Client: The target is the bacterial ribonuclease VapC: MARKNEAYVDTSALIAFVDRSDSHHTLFRQLFASPPPLFTSTLVVAEGHGWFLKRYDRLRALQFLALIEDLKPLRVHAAGPAELAAATALLRRFSDQELTLVDALGLHLMLLHKTKCCWSTDRHLRLTGTPLVIDEL

The starting design is a 75-residue minibinder: MRLTKEERERYLREAEAALAEGSEEGLEEARRILEAQGAQPDLDADLSEEQAERHIEAYEQFGEAWDIVEQLRRQ

In silico complex, binder last:
Amino acid sequence: MARKNEAYVDTSALIAFVDRSDSHHTLFRQLFASPPPLFTSTLVVAEGHGWFLKRYDRLRALQFLALIEDLKPLRVHAAGPAELAAATALLRRFSDQELTLVDALGLHLMLLHKTKCCWSTDRHLRLTGTPLVIDEL
Amino acid sequence: MRLTKEERERYLREAEAALAEGSEEGLEEARRILEAQGAQPDLDADLSEEQAERHIEAYEQFGEAWDIVEQLRRQ
């Protein structure tokens, strides 16, 4: 069920929240201290794990997963074959952009749920019209 | 692991102090403290000083996020 004020959270926002060394940490710490209902996808969780693993180490990557699991306002949507197909169609539609599949799935989910706000620092997440939280500050 | 902020900060200070001793006993104490906080299994019997420092750094780096996670769980 899509909630009217539910915000979509991508990998950049989760990294900014979790990692105090991220340049947007102060902003996302504040946002996550009093959040609306939030959602993301299993692809975002996997991407974040991979980012911490490559950037730091196995411990921080596992700590990221533990934080996400315990973050009560955040629901994680299980990405399935239908969502992969829809995201692939968006990659073809925006073939002039350097989108990842994770970005494309996020765009698809925001369209499907008529999401009004995206928690992200990545400009690609605006491509289908949902404003980023950083644009409204 | 679901520790209070005060418990987590105490354990981190104790682990840092134990590691700062620079002894094998201090390293083993740091390992024990980090394991009690639910650190990963590969922190067990073979923890090096470098690995202990990384675990302390990780808890400090993520500490504000863990504080918020705890805050939201109370609501």
């Amino acid at each position: 069920m899509a909630r009217k004020n539910e915000a979509y959270v991508d990998t950049s926002a989760l990294i900014a929240f979790v990692d105090r060394s991220d340049s947007h940490h102060t902003l996302f710490r504040q946002l996550f201290a009093s959040p609306p209902p939030l959602f993301t996808s299993t692809l975002v969780v996997a991407e974040g794990h991979g980012w911490f693993l490559k950037r730091y180490d196995r411990l921080r990557a596992l700590q990221f997963l533990a934080l996400i699991e315990d973050l009560k306002p955040l629901r994680v949507h299980a990405a399935g074959p239908a969502e992969l197909a829809a995201a692939t169609a968006l990659l073809r539609r925006f073939s002039d952009q350097e989108l990842t599949l994770v970005d494309a799935l996020g765009l698809h989910l925001m369209l499907l749920h008529k999401t009004k706000c995206c928690w992200s620092t990545d400009r690609h997440l605006r491509l289908t019209g949902t404003p980023l939280v950083i644009d409204e500050l | 692991m679901r520790l209070t902020k005060e418990e987590r900060e105490r354990y981190l200070r104790e682990a840092e102090a134990a590691l700062a001793e620079g002894s094998e006993e201090g390293l083993e104490e740091a390992r024990r403290i980090l394991e009690a906080q639910g650190a990963q299994p590969d922190l067990d019997a073979d923890l090096s000083e470098e690995q202990a420092e990384r675990h302390i750094e990780a808890y400090e780096q993520f500490g504000e996020a863990w504080d918020i996670v705890e805050q939201l769980r109370r609501q």

Where do they meet?

Consultant: Mainly along the binder's third helix. It covers a largely helical target surface where hydrophobic F17, V18, F52 and L67 lie among polar D19, H25, R29, R60 and Q63. Every structure, gain, loss and tie described here is computed rather than measured.

Client: Is the binder variant Q61H+I68Q an improvement over the starting design?

Consultant: No, it's a predicted step backward. Binder Q61 hydrogen-bonds to target D19, Y56 and R60, while binder I68 rests against target F17, R29, F32 and A33. The variant has no reliable placement, and disturbing either the polar network or the hydrophobic packing could be why.

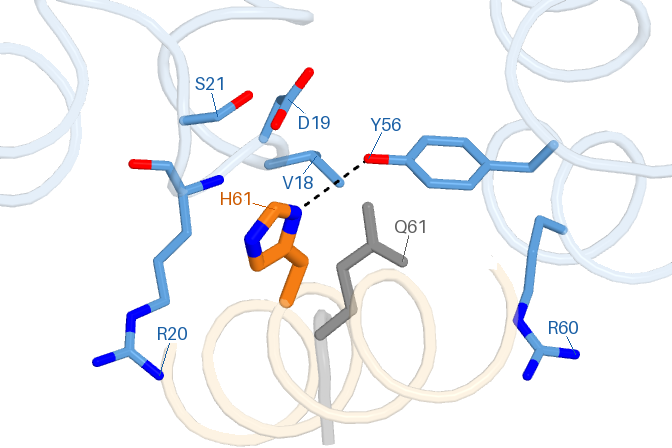
Q61H near target D19, Y56 and R60, with the old side chain gray, the new one orange and target residues blue. Throughout, dashed lines are the polar contacts of just the one model drawn; only those that persist from model to model count as bonds in the text.

Client: If E16D+Q61S were built, would it beat the parent, our best design so far?

Consultant: Probably not; it's expected to fall short, with no clear binding mode. Binder E16, in helix 1, has no steady target contact. Serine may be too short for glutamine's hydrogen bonds, though the mutations aren't separated.

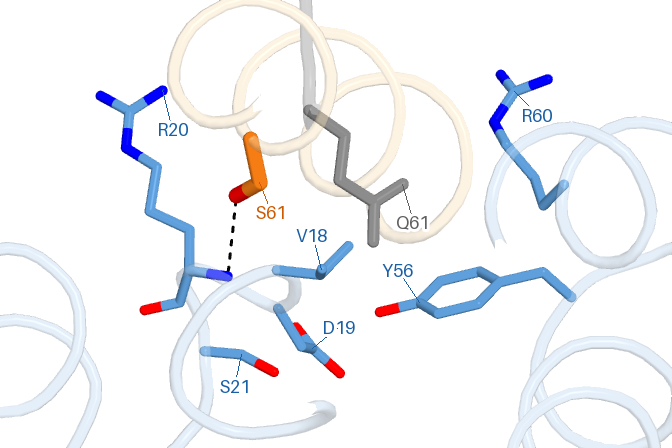
Q61S beside target D19, Y56 and R60.

Client: Would L12V+A65P be a gain or a loss for binding?

Consultant: A predicted loss, without a dependable pose. Binder L12, in helix 1, makes no lasting contact, but binder A65 nestles against target F17, V18 and L67. Proline could distort the interface helix, and valine might affect the fold.

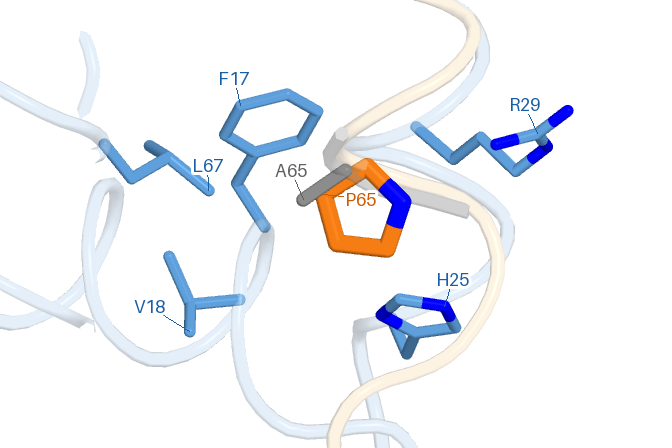
A65P beside target F17, V18 and L67.

Client: Is R54Q+E64D an improvement over the parent?

Consultant: Yes, a predicted improvement, and it becomes the parent. In helix 3, binder position 54 only grazes target D57, L59 and R60, before and after. Binder D64 keeps the hydrogen bond to target H25 and salt bridge to R29, and adds packing against H25. A shorter acid may fit more snugly, or removing a positive charge near target R60 may help.

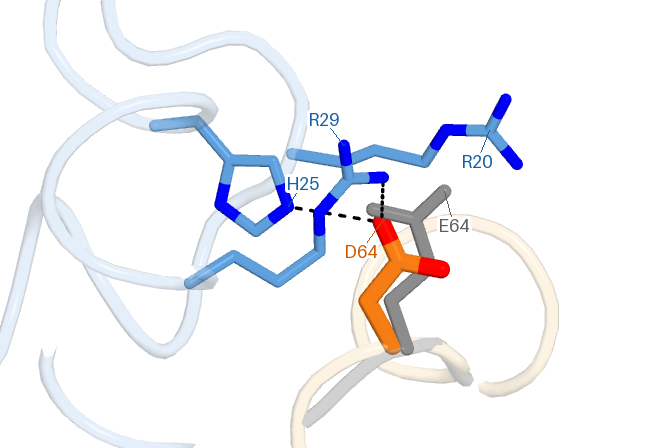
E64D with target R20, H25 and R29.

Client: Would F62I+I68S beat this parent?

Consultant: Probably not; it's computed to fall far short, with no settled placement. The ring of binder F62 lies against target V18, D19, F52, R60, Q63 and L67. Shrinking it while making binder I68 small and polar plausibly strips away much of the hydrophobic packing.

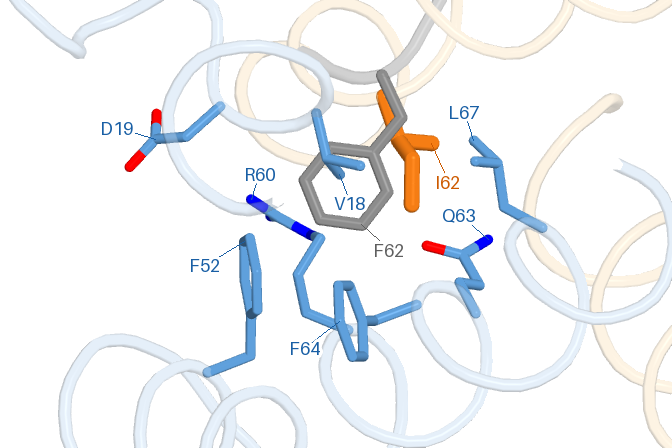
F62I among target V18, F52, Q63 and L67.

Client: Is Q61E+D64E a gain or a loss?

Consultant: A large predicted loss, and no trustworthy pose emerges. Glutamate at binder position 61 gives up the amide's hydrogen-bond donor and would put negative charge beside target D19. D64E also undoes part of the earlier change, so both may contribute.

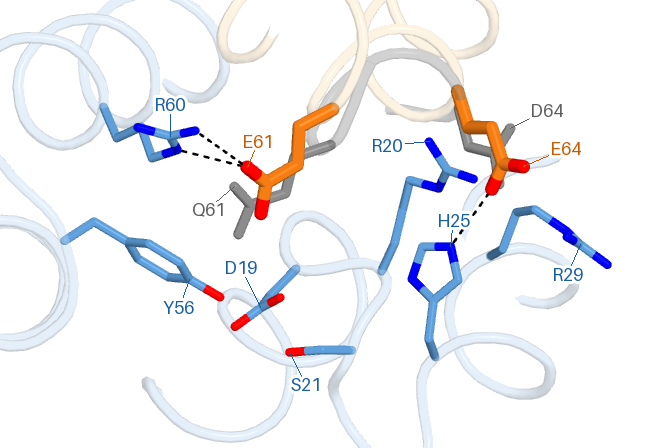
Q61E+D64E with target D19, H25, R29 and Y56.

Client: Does F62Y+A65F improve on the parent?

Consultant: No, it's modelled as a long step backward, with no convincing placement. Binder F62 and A65 both sit against target V18 and L67, where there may be little room for an added hydroxyl or a whole new ring.

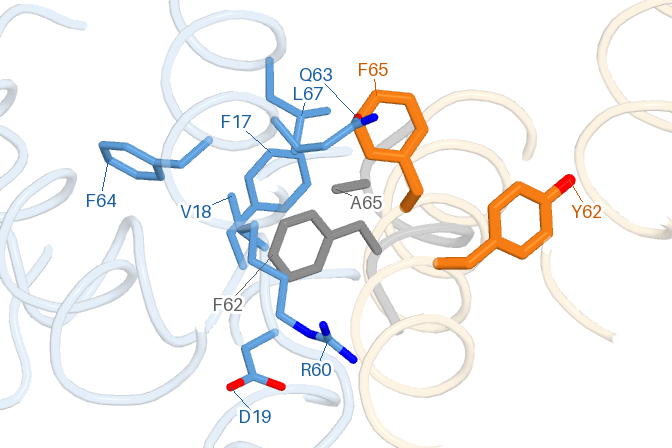
F62Y+A65F laid onto the parent's pose, with target F17, V18 and L67.

Client: Assuming E60R+D64R were built, would it bind better?

Consultant: Probably not; it's predicted to fall far short and finds no definite pose. Binder E60 hydrogen-bonds to target R20 through backbone, and binder D64 pairs with target R29. Arginines would remove that salt bridge and probably repel this basic patch.

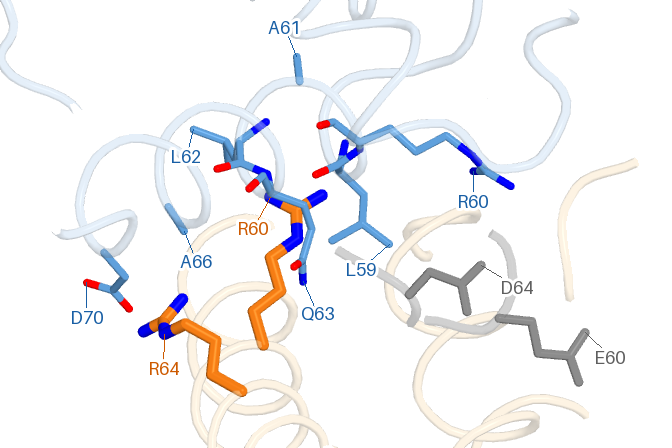
E60R+D64R laid onto the parent's pose, with target L59, R60, Q63 and D70.

Client: Would Q54D+E57L be a gain or a loss?

Consultant: Neither, by prediction, so the parent stays. Binder position 54 remains marginal, while L57 gives up glutamate's salt bridge to target R60 and merely brushes it. That bridge seems dispensable, unless the new aspartate compensates.

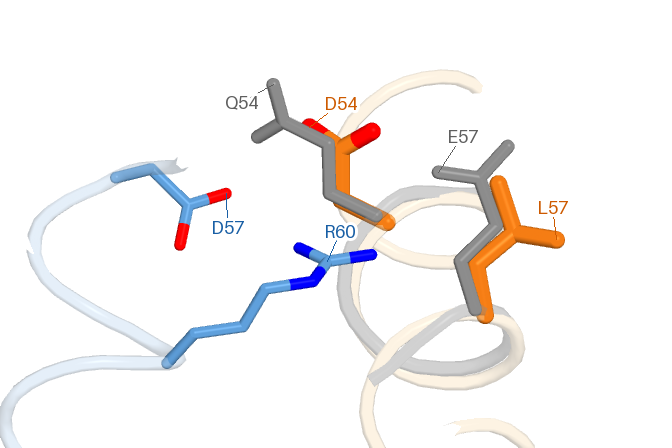
Q54D+E57L near target D57 and R60.

Client: Is Y59T+Q61F an improvement?

Consultant: No, a computed step backward. Binder position 59 skims target Q63 either way. Binder F61 packs against target D19, F52, Y56 and R60 but lacks glutamine's side-chain hydrogen bonds, and binder E57 loses its bridge to target R60. Packing seems a poor substitute for those polar contacts.

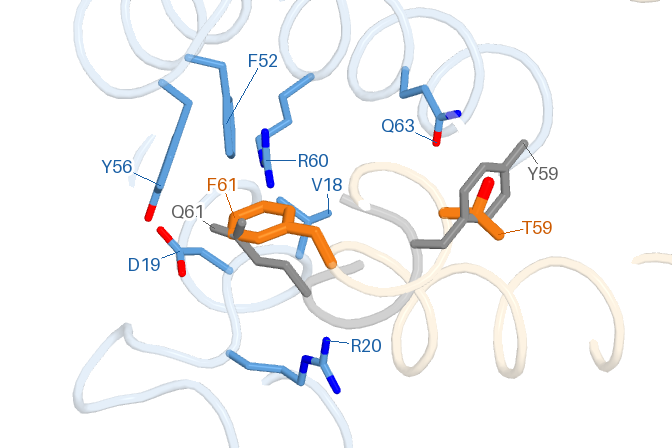
Y59T+Q61F with target D19, F52, Y56, R60 and Q63.

Client: Would Q37F+H55L beat the parent?

Consultant: Most likely, yes; it's predicted to bind better, and both mutations carry forward. Binder position 37, in helix 2, has no steady target contact either way. Binder H55 packs against target L59, whereas L55 only brushes target L59 and Q63. Binder Y59 gains packing against target Q63, while binder A58 loses target L59. These contacts don't clearly explain the gain.

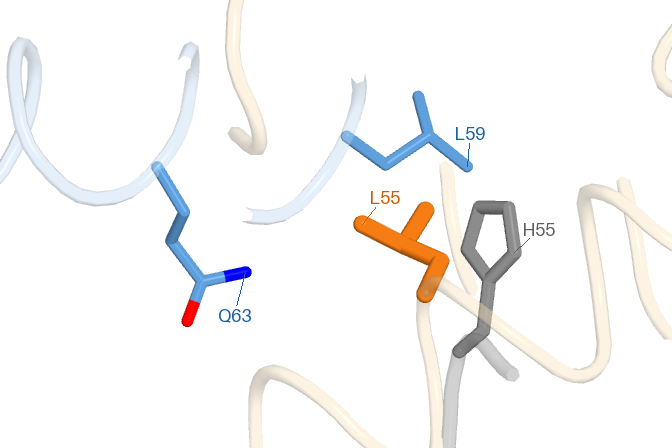
H55L beside target L59 and Q63.

Client: Q54R+W66F: gain or loss?

Consultant: An expected loss. Binder W66 hydrogen-bonds to target Q63 and lies against Q63, A66 and L67; phenylalanine, smaller and without the ring NH, keeps only L67. Binder Q54's packing against target D57 fades to a light touch with arginine. New contacts from binder E16, L19 and A20 to target L59 or L62 apparently don't compensate.

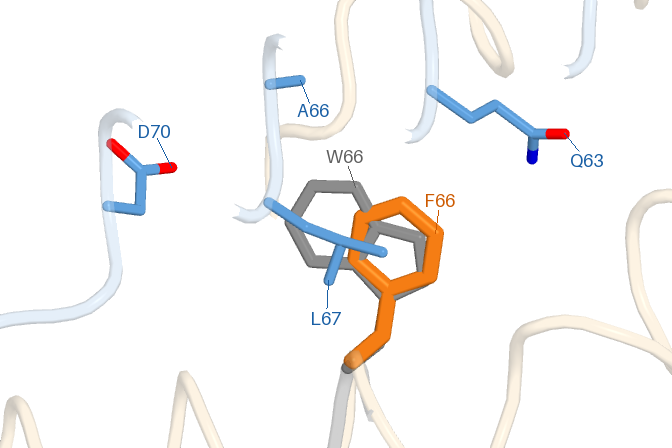
W66F with target Q63, A66, L67 and D70.

Client: Is Q61W+W66M an improvement?

Consultant: No, a big predicted step backward, leaving the placement uncertain. Tryptophan may be too bulky for binder Q61's polar niche, and methionine can't reproduce binder W66's broad ring or its hydrogen bond to target Q63.

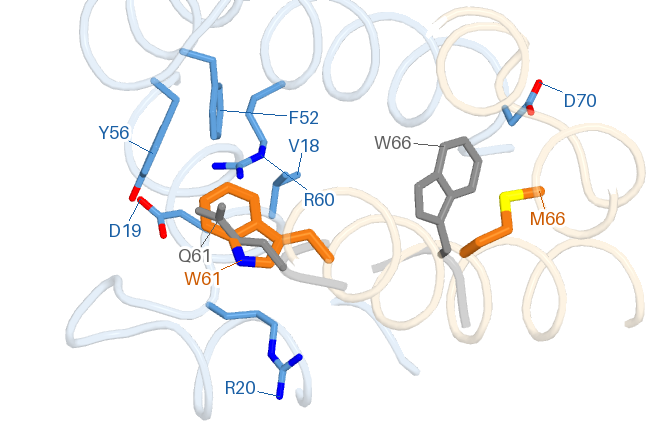
Q61W+W66M near target D19, Y56, R60 and D70.

Client: If built, would Q61I+D64E outdo the parent?

Consultant: Probably not; it's modelled far behind, without a reliable pose. Isoleucine's side chain can't hydrogen-bond as binder Q61 does. Binder D64 now forms salt bridges with target R20 and R29, an arrangement a longer acid might upset.

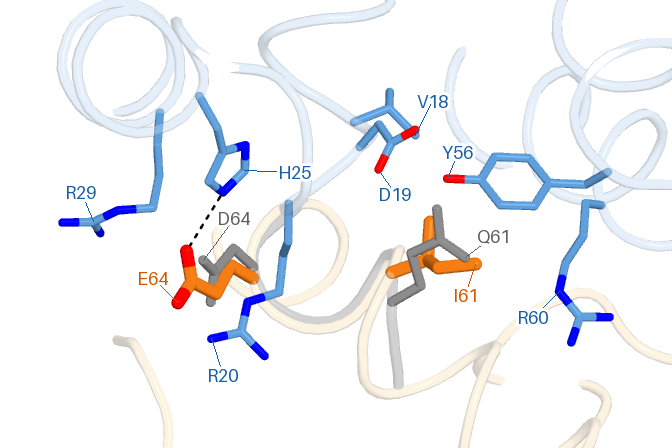
Q61I+D64E with target D19, R20, R29 and Y56.

Client: Would Y59T+D64W be a gain or a loss?

Consultant: A computed loss. Binder T59 loses tyrosine's packing against target Q63. Binder W64 still leans on target R29, but the salt bridges and the hydrogen bond to target H25 vanish. Binder Q61 also loses its bonds to target D19, R20 and Y56, suggesting that these neighbouring contacts depend on each other.

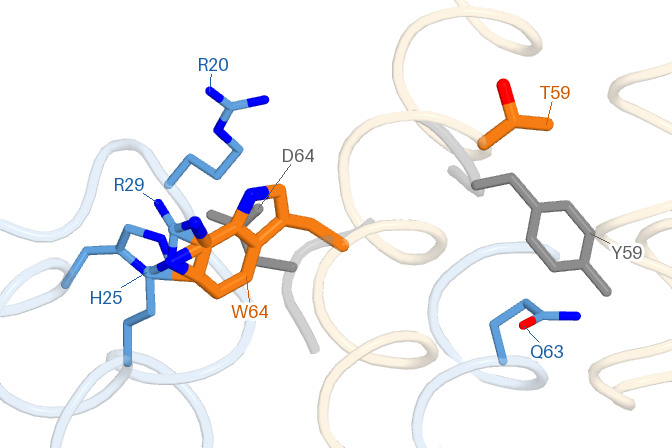
Y59T+D64W with target R20, H25, R29 and Q63.

Client: Does Q51V+Q61A improve on the parent?

Consultant: No, it's predicted to be far worse, with no clear binding mode. Binder Q51, in helix 3, only grazes target R58 and L59, while alanine removes binder Q61's amide. The latter looks more disruptive, though this pair can't prove it.

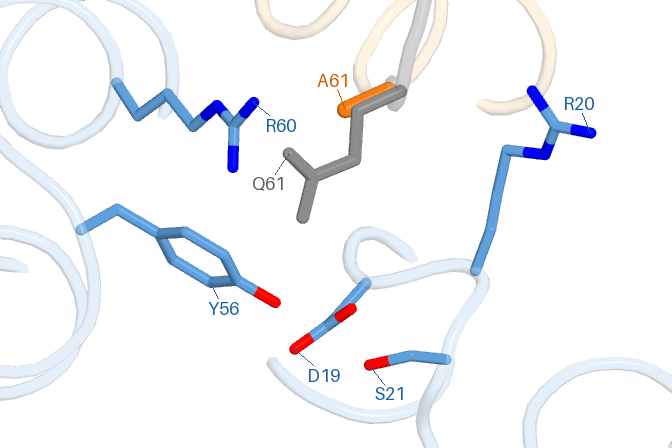
Q61A beside target D19, R20, Y56 and R60.

Client: Would A39D+Q40I beat the parent?

Consultant: Most likely, yes; the prediction makes it the new parent. Neither of these binder loop residues holds a steady target contact in the outgoing parent. Binder I40 now packs against target L62, a sensible hydrophobic match, while binder D39 sits near the like-charged target D70. The packing may outweigh the repulsion, but neither mutation is tested alone.

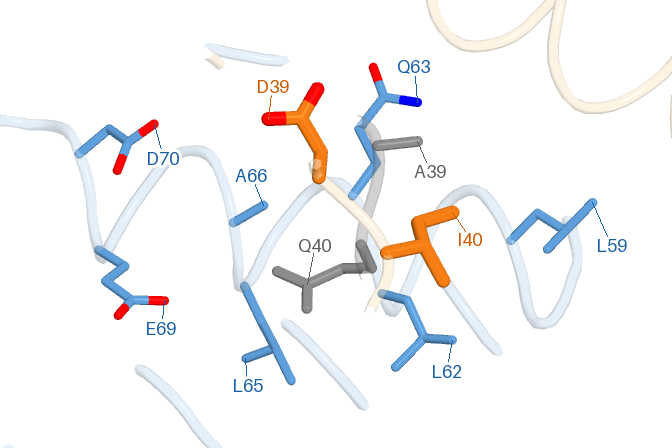
A39D+Q40I near target L62, A66 and D70.

Client: Which design is best overall?

Consultant: That one, carrying Q37F+A39D+Q40I+R54Q+H55L+E64D. It's predicted to bind far better than the start, with a confidently modelled interface: MRLTKEERERYLREAEAALAEGSEEGLEEARRILEAFGDIPDLDADLSEEQAEQLIEAYEQFGDAWDIVEQLRRQ

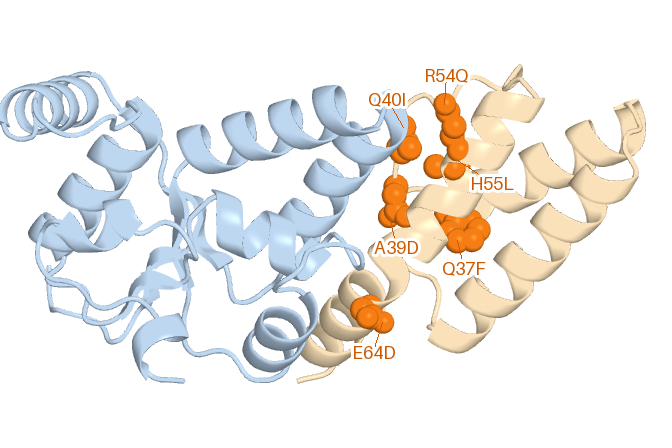
The final complex, with the target pale blue, the binder pale orange and side chains that differ from the start as orange spheres.

Client: So what does this target want from a binder?

Consultant: The predictions favor a helix combining hydrophobic packing with well-placed polar groups, though paired mutations make each position's role an inference. On the binder, they favor phenylalanine at 62 and a small alanine at 65 against target L67 and its neighbours, tryptophan at 66 by target Q63, and isoleucine at 68 against target F17 and F32. Glutamine at binder position 61 suits target D19, Y56 and R60, and every variant replacing it fares worse. A short acid at binder position 64 suits target H25 and R29. At the edges, aliphatic side chains at binder positions 40 and 55 meet target L62 and L59, and binder E57 appears negotiable.

They disfavor proline or bulk at binder position 65, smaller or more polar replacements in the hydrophobic patch, and positive charge facing target R20 and R29.